Designing a minibinder for an HxlR-type helix-turn-helix protein

The binder covers a mostly helical surface of an HTH hxlR-type domain-containing protein from Pseudomonadota, where nonpolar side chains lie among polar and charged ones. The binder itself has 79 residues, with three helices and loops at both ends. Every structure and outcome here comes from computation, not measurement.

Target sequence: MAATHTGDTGPGAGEDAAYCRQMRLLLDRVGEKWSLLAVLALRGQPRRFNQLRRELSGISPRMLARSLRGLERDGLVSRQVYPTVPPQVDYALTSLGQSLLQPVDALMQWAWAHQPQMDQARSDFDAQQQDADEAPL

Starting binder: PFNPFALSRRDQARVARRALRRLRGRLRGMSRREARREFQRAVREAAEEVAASDDEEDEEALQEALIRFLLLYLFLFFP

A model of the two together, with the target as the first chain:
Amino acid sequence: MAATHTGDTGPGAGEDAAYCRQMRLLLDRVGEKWSLLAVLALRGQPRRFNQLRRELSGISPRMLARSLRGLERDGLVSRQVYPTVPPQVDYALTSLGQSLLQPVDALMQWAWAHQPQMDQARSDFDAQQQDADEAPL
Amino acid sequence: PFNPFALSRRDQARVARRALRRLRGRLRGMSRREARREFQRAVREAAEEVAASDDEEDEEALQEALIRFLLLYLFLFFP
């Protein structure tokens, strides 16, 4: 979204406040690592819970369930139950969830393109704050 | 300039898989700053390899590699 000219991009009268609230809700999902990765993992086809756990290496079952529940509540993921014995449950992106992929891709392109500038800024800051990024992995 | 996230989803996954192979076992003991540099090098080299090759790859393996790559990227650059 190109900035429409309203004089600022922050909270303000009516329309700007609603836009900022909508952006905060989106950022809660995009900024939550496991929710974002779940959306990306569902981009090709539906997945069962344990397939997602395998793809999202390191996620706990509790965290995956929490992420999927939030995504379902926000209308980004649907939960489908098949009448098998035992019943099988698949998760899939809704059309709304699929529409989120474009802005996510754009954000990742921005982050990669500006990563050296951000690394330099972090380095300059940390030189004054005793260098937290040098800790071993 | 090269940007892996500007590639198609399939090519992102092809780069991701090769980058993860180049990084296998190599980040252990590195500082976060060193790991970021090594990650970027591995991605650049993987991209050159993808550009030179049309190898067929299993779509399920590509999906898994892309997700693991993204998890590693987010861990290193946005802790």
């Amino acid at each position: 979204m190109a900035a429409t000219h309203t004089g600022d991009t922050g909270p303000g009268a009516g329309e700007d406040a609603a836009y900022c609230r909508q952006m905060r809700l989106l950022l809660d999902r995009v900024g939550e690592k496991w929710s974002l990765l779940a959306v990306l993992a569902l981009r090709g086809q539906p997945r069962r819970f344990n397939q997602l756990r395998r793809e999202l290496s390191g996620i706990s079952p509790r965290m995956l369930a929490r992420s999927l529940r939030g995504l379902e509540r926000d209308g980004l993921v649907s939960r489908q139950v098949y009448p098998t014995v035992p019943p099988q449950v698949d998760y899939a992106l809704t059309s709304l969830g699929q529409s989120l992929l474009q802005p996510v891709d754009a954000l990742m392109q921005w982050a990669w393109a500006h990563q050296p500038q951000m690394d330099q800024a972090r380095s300059d800051f940390d030189a004054q704050q005793q260098d937290a990024d040098e800790a071993p992995l | 300039p090269f940007n892996p996230f500007a590639l198609s989803r399939r090519d992102q996954a092809r780069v991701a898989r090769r980058a993860l192979r180049r990084l296998r076992g190599r980040l252990r003991g590195m500082s976060r700053r060193e790991a970021r540099r090594e990650f970027q090098r591995a991605v650049r080299e993987a991209a050159e390899e993808v550009a030179a090759s049309d190898d067929e790859e299993d779509e399920e393996a590509l999906q898994e590699a892309l997700i693991r790559f993204l998890l590693l990227y987010l861990f290193l650059f946005f802790p």

Each variant is compared with the parent sequence, meaning the best design so far. All substitutions are in the binder.

1. What does N3I do in the opening loop? Prediction: Binding is much weaker, and the variant cannot be placed reliably on the target. In the parent, N3 hydrogen-bonds to the backbone of target Q109 and lies against target Q109 and W112. Isoleucine has no polar side-chain group, so losing that bond may contribute.

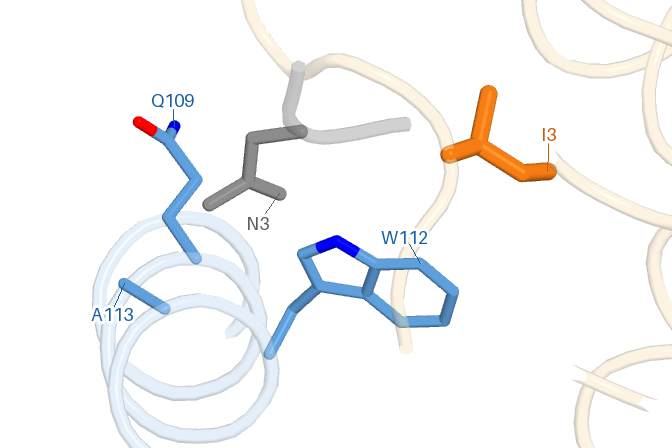
N3I overlaid on the earlier pose near target Q109, W112 and A113, with the old side chain gray, the new one orange and target residues blue. Each close-up shows one of several predicted models, with close polar atoms joined by dashes; the text counts only contacts that most of the models share.

2. How does Q40H, in helix 2, fare? Prediction: Affinity is about the same, and the parent stays. Glutamine and histidine both rest against target W112, suggesting that either polar side chain can supply this contact.

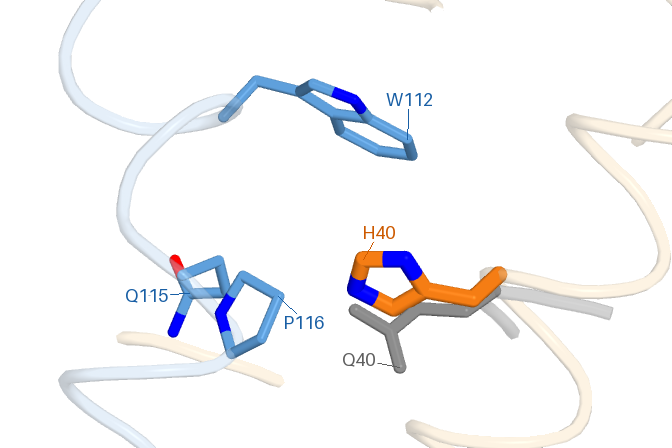
Q40H with target W112, Q115 and P116.

3. What follows from Y73Q in helix 3? Prediction: Affinity falls sharply, and the binding pose becomes uncertain. The parent's Y73 packs against target W112. Glutamine is smaller and more polar, and probably cannot replace the ring's broad contact surface.

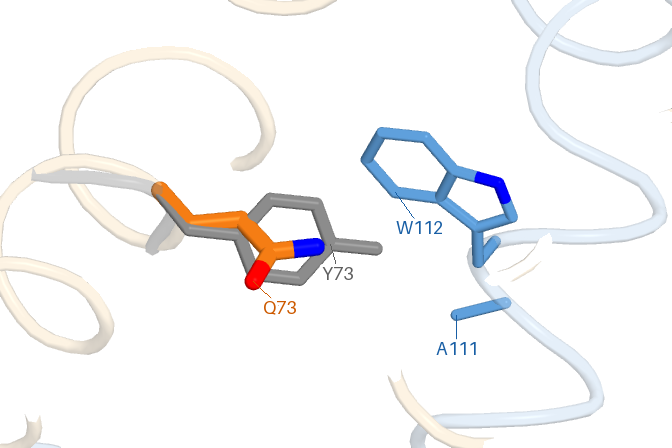
Y73Q overlaid on the earlier pose, with target A111 and W112.

4. Does F75R, in helix 3, change anything? Prediction: Binding is essentially unchanged, so F75 remains. Neither phenylalanine nor arginine touches the target consistently, which may be why so large a chemical change passes unnoticed.

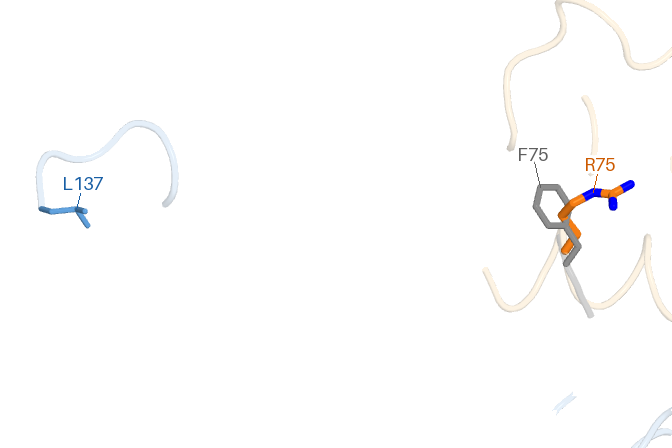
F75R with target L137.

5. What happens with N3R in the opening loop? Prediction: Binding is greatly reduced, with no dependable pose. Arginine can form hydrogen bonds, but it is charged and much longer than asparagine. It may be unable to meet the backbone of target Q109 while fitting beside target W112.

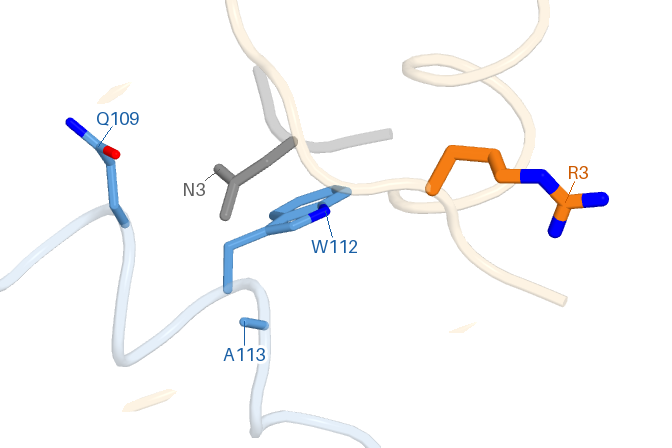
N3R overlaid on the earlier pose, with target Q109, W112 and A113.

6. And N3D, at the same position? Prediction: This substitution is expected to hurt badly, and the complex is modelled without confidence. Aspartate matches asparagine in size but is negative and lacks the amide's hydrogen-bond donor. Shape alone seems insufficient to preserve the bond to target Q109.

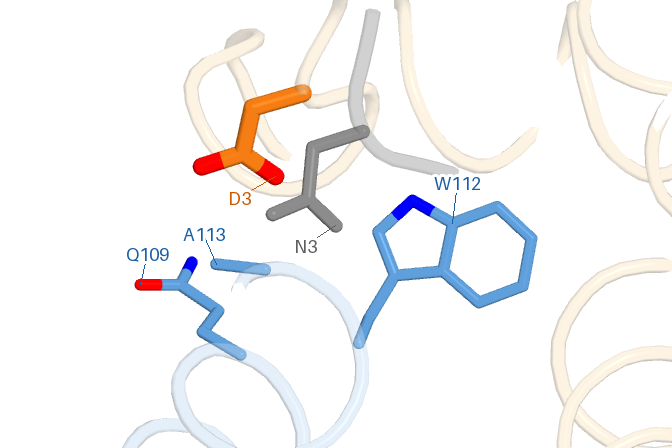
N3D with target Q109, W112 and A113.

7. What is the effect of S31L, in the loop before helix 2? Prediction: Binding is far weaker, and no trustworthy pose emerges. S31 has no lasting contact with the target, so the contacts do not explain this. Serine often caps the start of a helix, and leucine might disturb the binder's own fold.

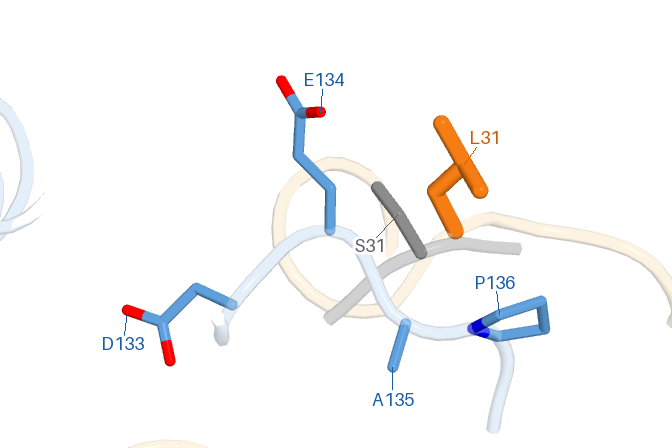
S31L overlaid on the earlier pose, with target D133, E134, A135 and P136.

8. How does N3Q compare in the opening loop? Prediction: Affinity drops steeply, and the binder's placement is unreliable. Glutamine keeps the amide but adds a methylene. Together with the isoleucine, arginine and aspartate variants, this suggests that the site beside target Q109 and W112 needs both asparagine's chemistry and its length.

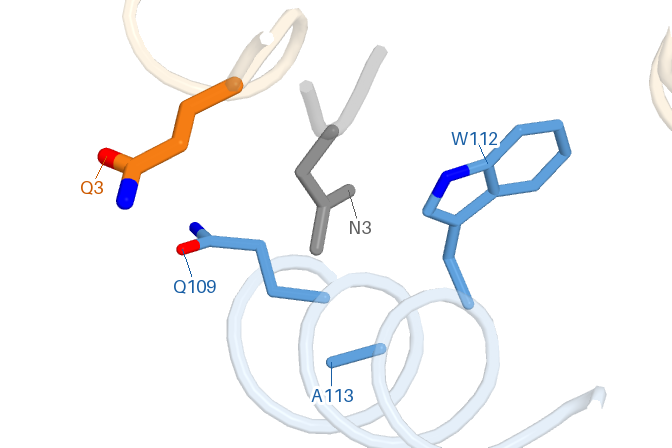
N3Q overlaid on the earlier pose, with target Q109, W112 and A113.

9. What does R9Y do in helix 1? Prediction: Binding is stronger, and this variant becomes the parent sequence. Binder R9 lies against target R43, bringing two positive charges together. Tyrosine keeps that packing without the charge, and also contacts and hydrogen-bonds to target D105. Both the relief of repulsion and the new bond could help.

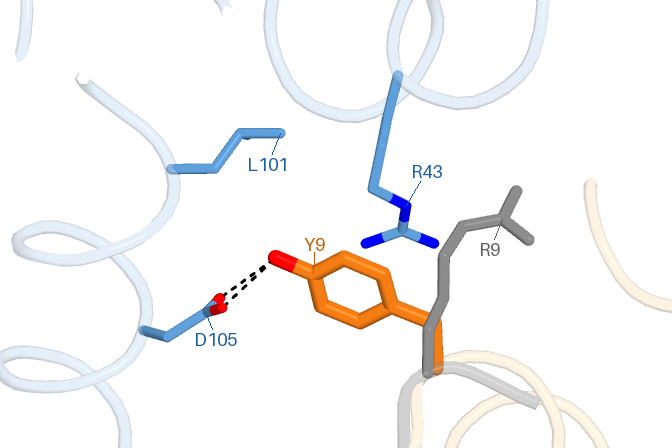
R9Y with target R43, L101 and D105.

10. What comes of P4E in the opening loop? Prediction: Binding is severely reduced, leaving the pose in doubt. P4 sits against target W112, and proline's ring both stiffens a loop and packs well on aromatic surfaces. Flexible, charged glutamate probably does neither job.

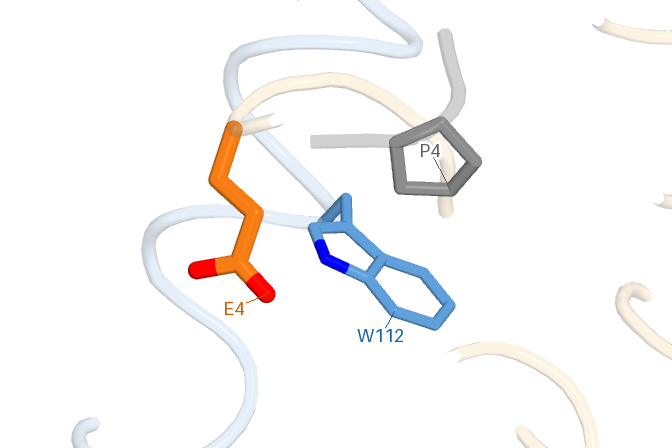
P4E overlaid on the earlier pose, with target W112.

11. How does the design respond to F39Q in helix 2? Prediction: Affinity falls a long way, and no convincing complex forms. Binder F39 is another ring against target W112. As at binder position 73, a polar amide appears to be a poor replacement for aromatic packing.

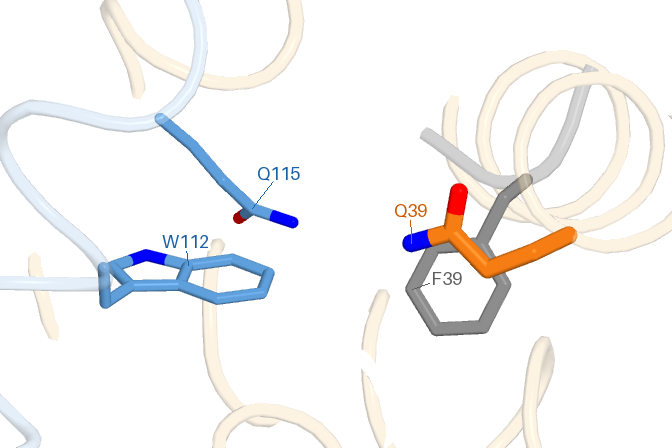
F39Q with target W112 and Q115.

12. What about V43G, a turn further along helix 2? Prediction: Binding is much weaker, with an uncertain pose. Binder V43 also touches target W112. Glycine removes that side chain and tends to destabilize helices, so either a packing gap or a looser helix could be responsible.

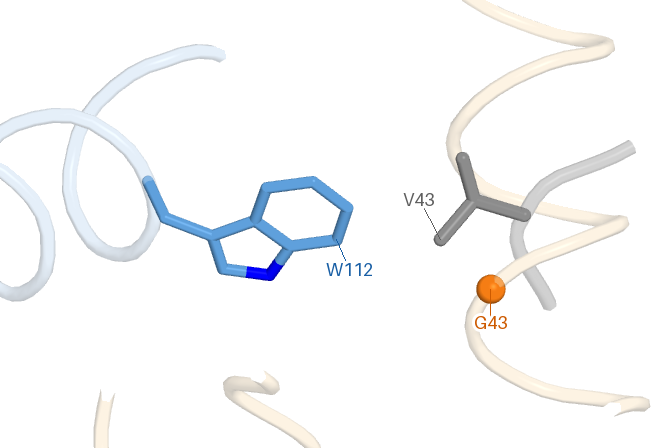
V43G with target W112.

13. What does Y9F do in helix 1? Prediction: Binding is reduced, and Y9 stays. Phenylalanine still lies against target R43 but loses both the packing and the hydrogen bond with target D105. A new hydrogen bond from binder Q63 to target R47 does not compensate. Since only the hydroxyl is removed, that group appears to contribute to tyrosine's advantage.

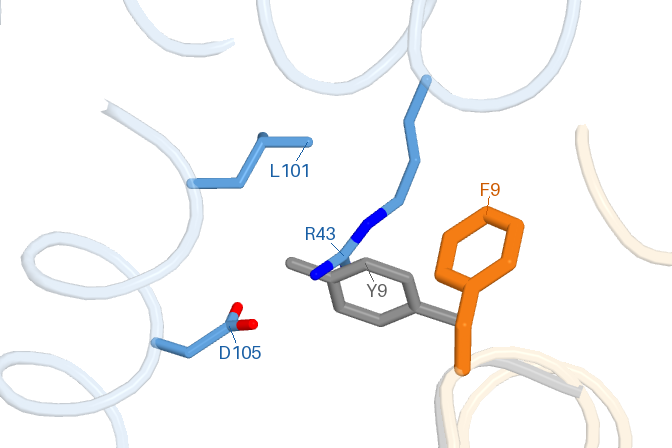
Y9F with target R43, L101 and D105.

14. How does F75D, in helix 3, fare? Prediction: Affinity rises, and D75 joins Y9 in the parent sequence. Neither the old nor the new residue holds a steady contact with the target, although binder Q63 gains packing against target A41. The contacts offer no clear explanation. Merely removing the ring seems insufficient, since arginine here makes little difference.

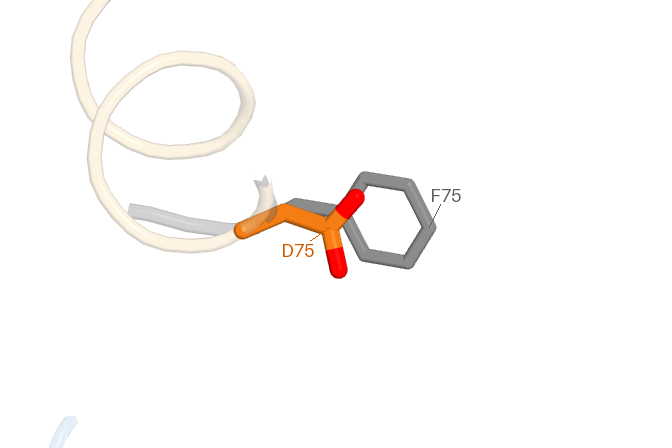
F75D, with no target residue near enough to draw.

15. What is the result of R33N in helix 2? Prediction: Binding is about the same, and the parent is kept. Binder R33 hydrogen-bonds to target S123, whereas asparagine has no regular partner. Elsewhere, binder D75 gains a salt bridge to target K33, and binder Q63 loses its packing on target A41. The bond to target S123 looks dispensable, though these shifts may offset one another.

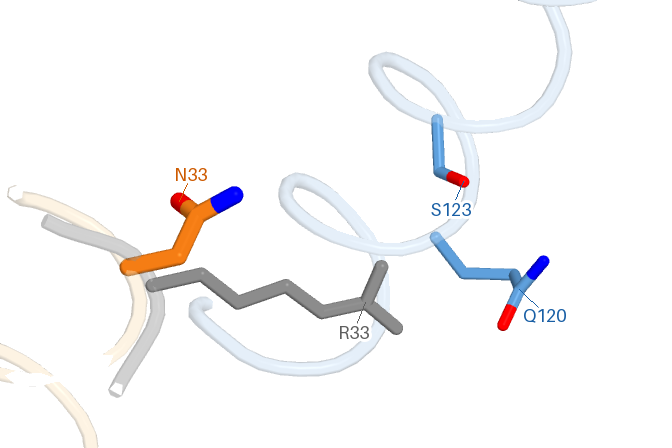
R33N with target Q120 and S123.

16. What happens with I67R in helix 3? Prediction: The change is expected to hurt greatly. Isoleucine nestles against target L40, A41 and L56. Of these, arginine keeps only A41, and it forms a salt bridge with target E55 while approaching the positive target R47. Binder Q63 also loses its packing and backbone hydrogen bond with target A41, and binder A6 leaves target Q109. One salt bridge apparently cannot repay the disruption of this nonpolar patch.

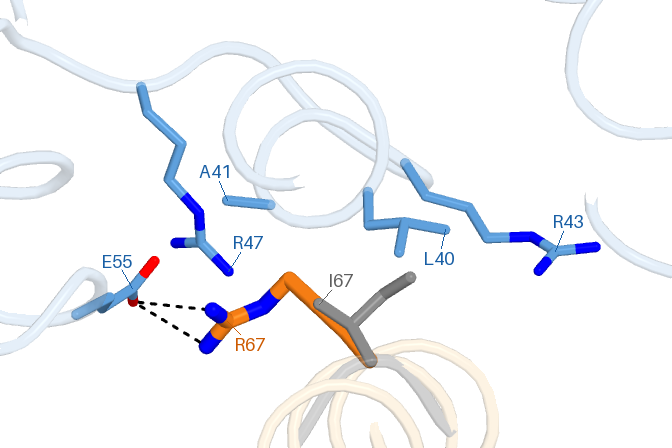
I67R with the old binder overlaid on the new pose, showing target L40, A41, R43, R47 and E55.

17. Does R33M, in helix 2, make a difference? Prediction: Affinity holds roughly level, and the parent stays. Methionine gives up the hydrogen bond to target S123 and only grazes target D119, while binder D75 again pairs with target K33. With arginine, asparagine and methionine performing alike, this position seems permissive.

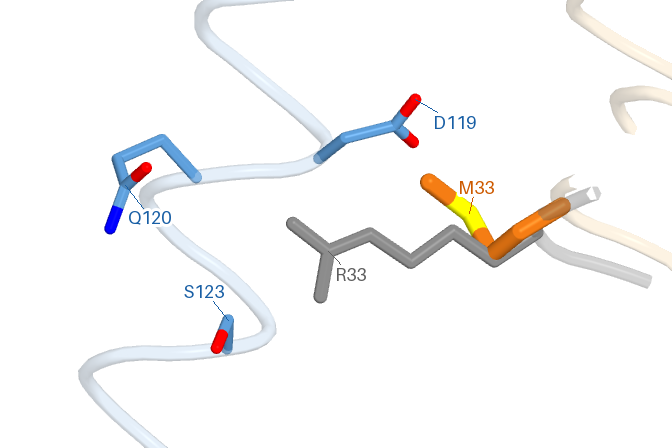
R33M with target D119, Q120 and S123.

18. What follows from R36T in helix 2? Prediction: Binding is practically unchanged, so arginine is retained. Binder R36 forms a salt bridge with target D119 but sits near the positive target R122. Threonine loses both interactions and just brushes target Q115 and D119, so attraction and repulsion may roughly cancel. Other contacts shift too: binder D75 pairs with target K33, binder R32 nears target R122, and binder A6, Q63 and L71 each lose some packing.

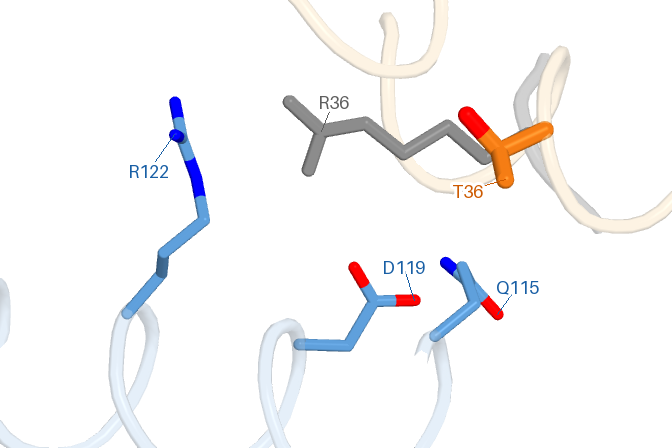
R36T with target Q115, D119 and R122.

19. What does L71A do in helix 3? Prediction: Binding is much stronger, and the variant becomes the parent sequence. Leucine touches target W34, L37, L56 and S57, while alanine reaches only L37. Elsewhere, binder F2, R33 and R36 gain packing against target W112, D119 and Q115, respectively, while binder A6, Q63 and L70 lose some. Leucine may crowd this spot, with the smaller, helix-friendly alanine letting the binder settle better.

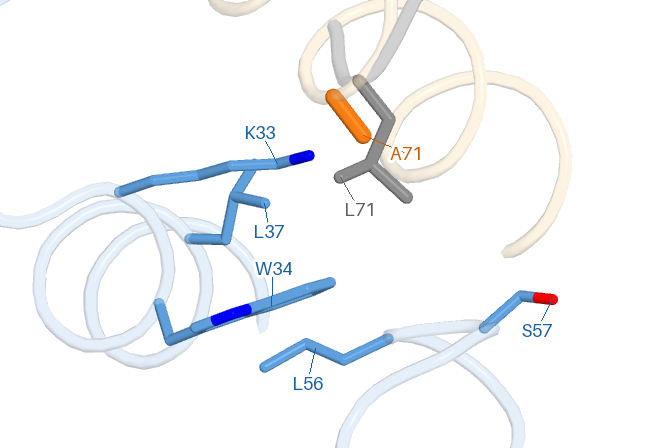
L71A with target K33, W34, L37, L56 and S57.

The best design overall carries R9Y, F75D and L71A. Its predicted binding is far stronger than that of the starting binder, and its interface is modelled with confidence.

Final binder: PFNPFALSYRDQARVARRALRRLRGRLRGMSRREARREFQRAVREAAEEVAASDDEEDEEALQEALIRFLALYLDLFFP

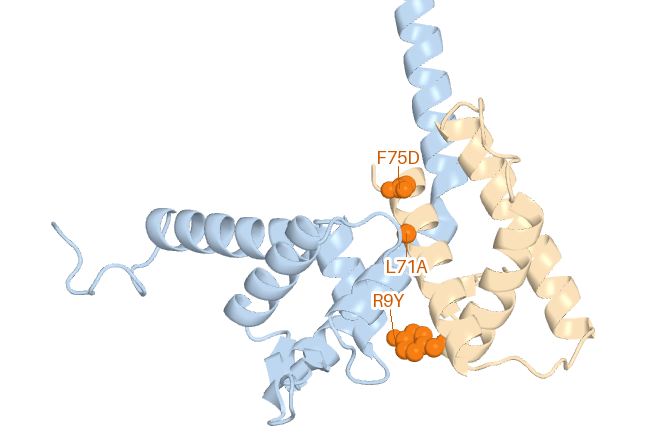
The final complex, with the target pale blue, the binder pale orange and side chains that differ from the start as orange spheres.

What does this target want from a binder? Above all, the predictions favor close packing around target W112. That means keeping binder P4, the nonpolar V43 and the aromatic F39 and Y73, the last of which also hydrogen-bonds to the backbone of target M108 and W112 in the final model. Binder position 3 favors asparagine, bonded to the backbone of target Q109, over every alternative tried. Position 9 favors tyrosine, whose ring meets target R43 and whose hydroxyl reaches target D105.

Along helix 3, the predictions favor nonpolar isoleucine at binder position 67, against target L40, A41 and L56, and small alanine at 71, against target L37. Aspartate is preferred at 75 and forms a salt bridge with target K33 in the final model, although that bridge is not steady when the substitution first appears. Binder positions 33, 36 and 40 tolerate the replacements tried.

The predictions argue against arginine at binder positions 9 and 67, near the target's own arginines, and against leucine's bulk at 71. They also disfavor replacing the rings and nonpolar side chains around target W112 with polar residues or glycine. Binder S31 is best kept too, even though it has no steady contact with the target.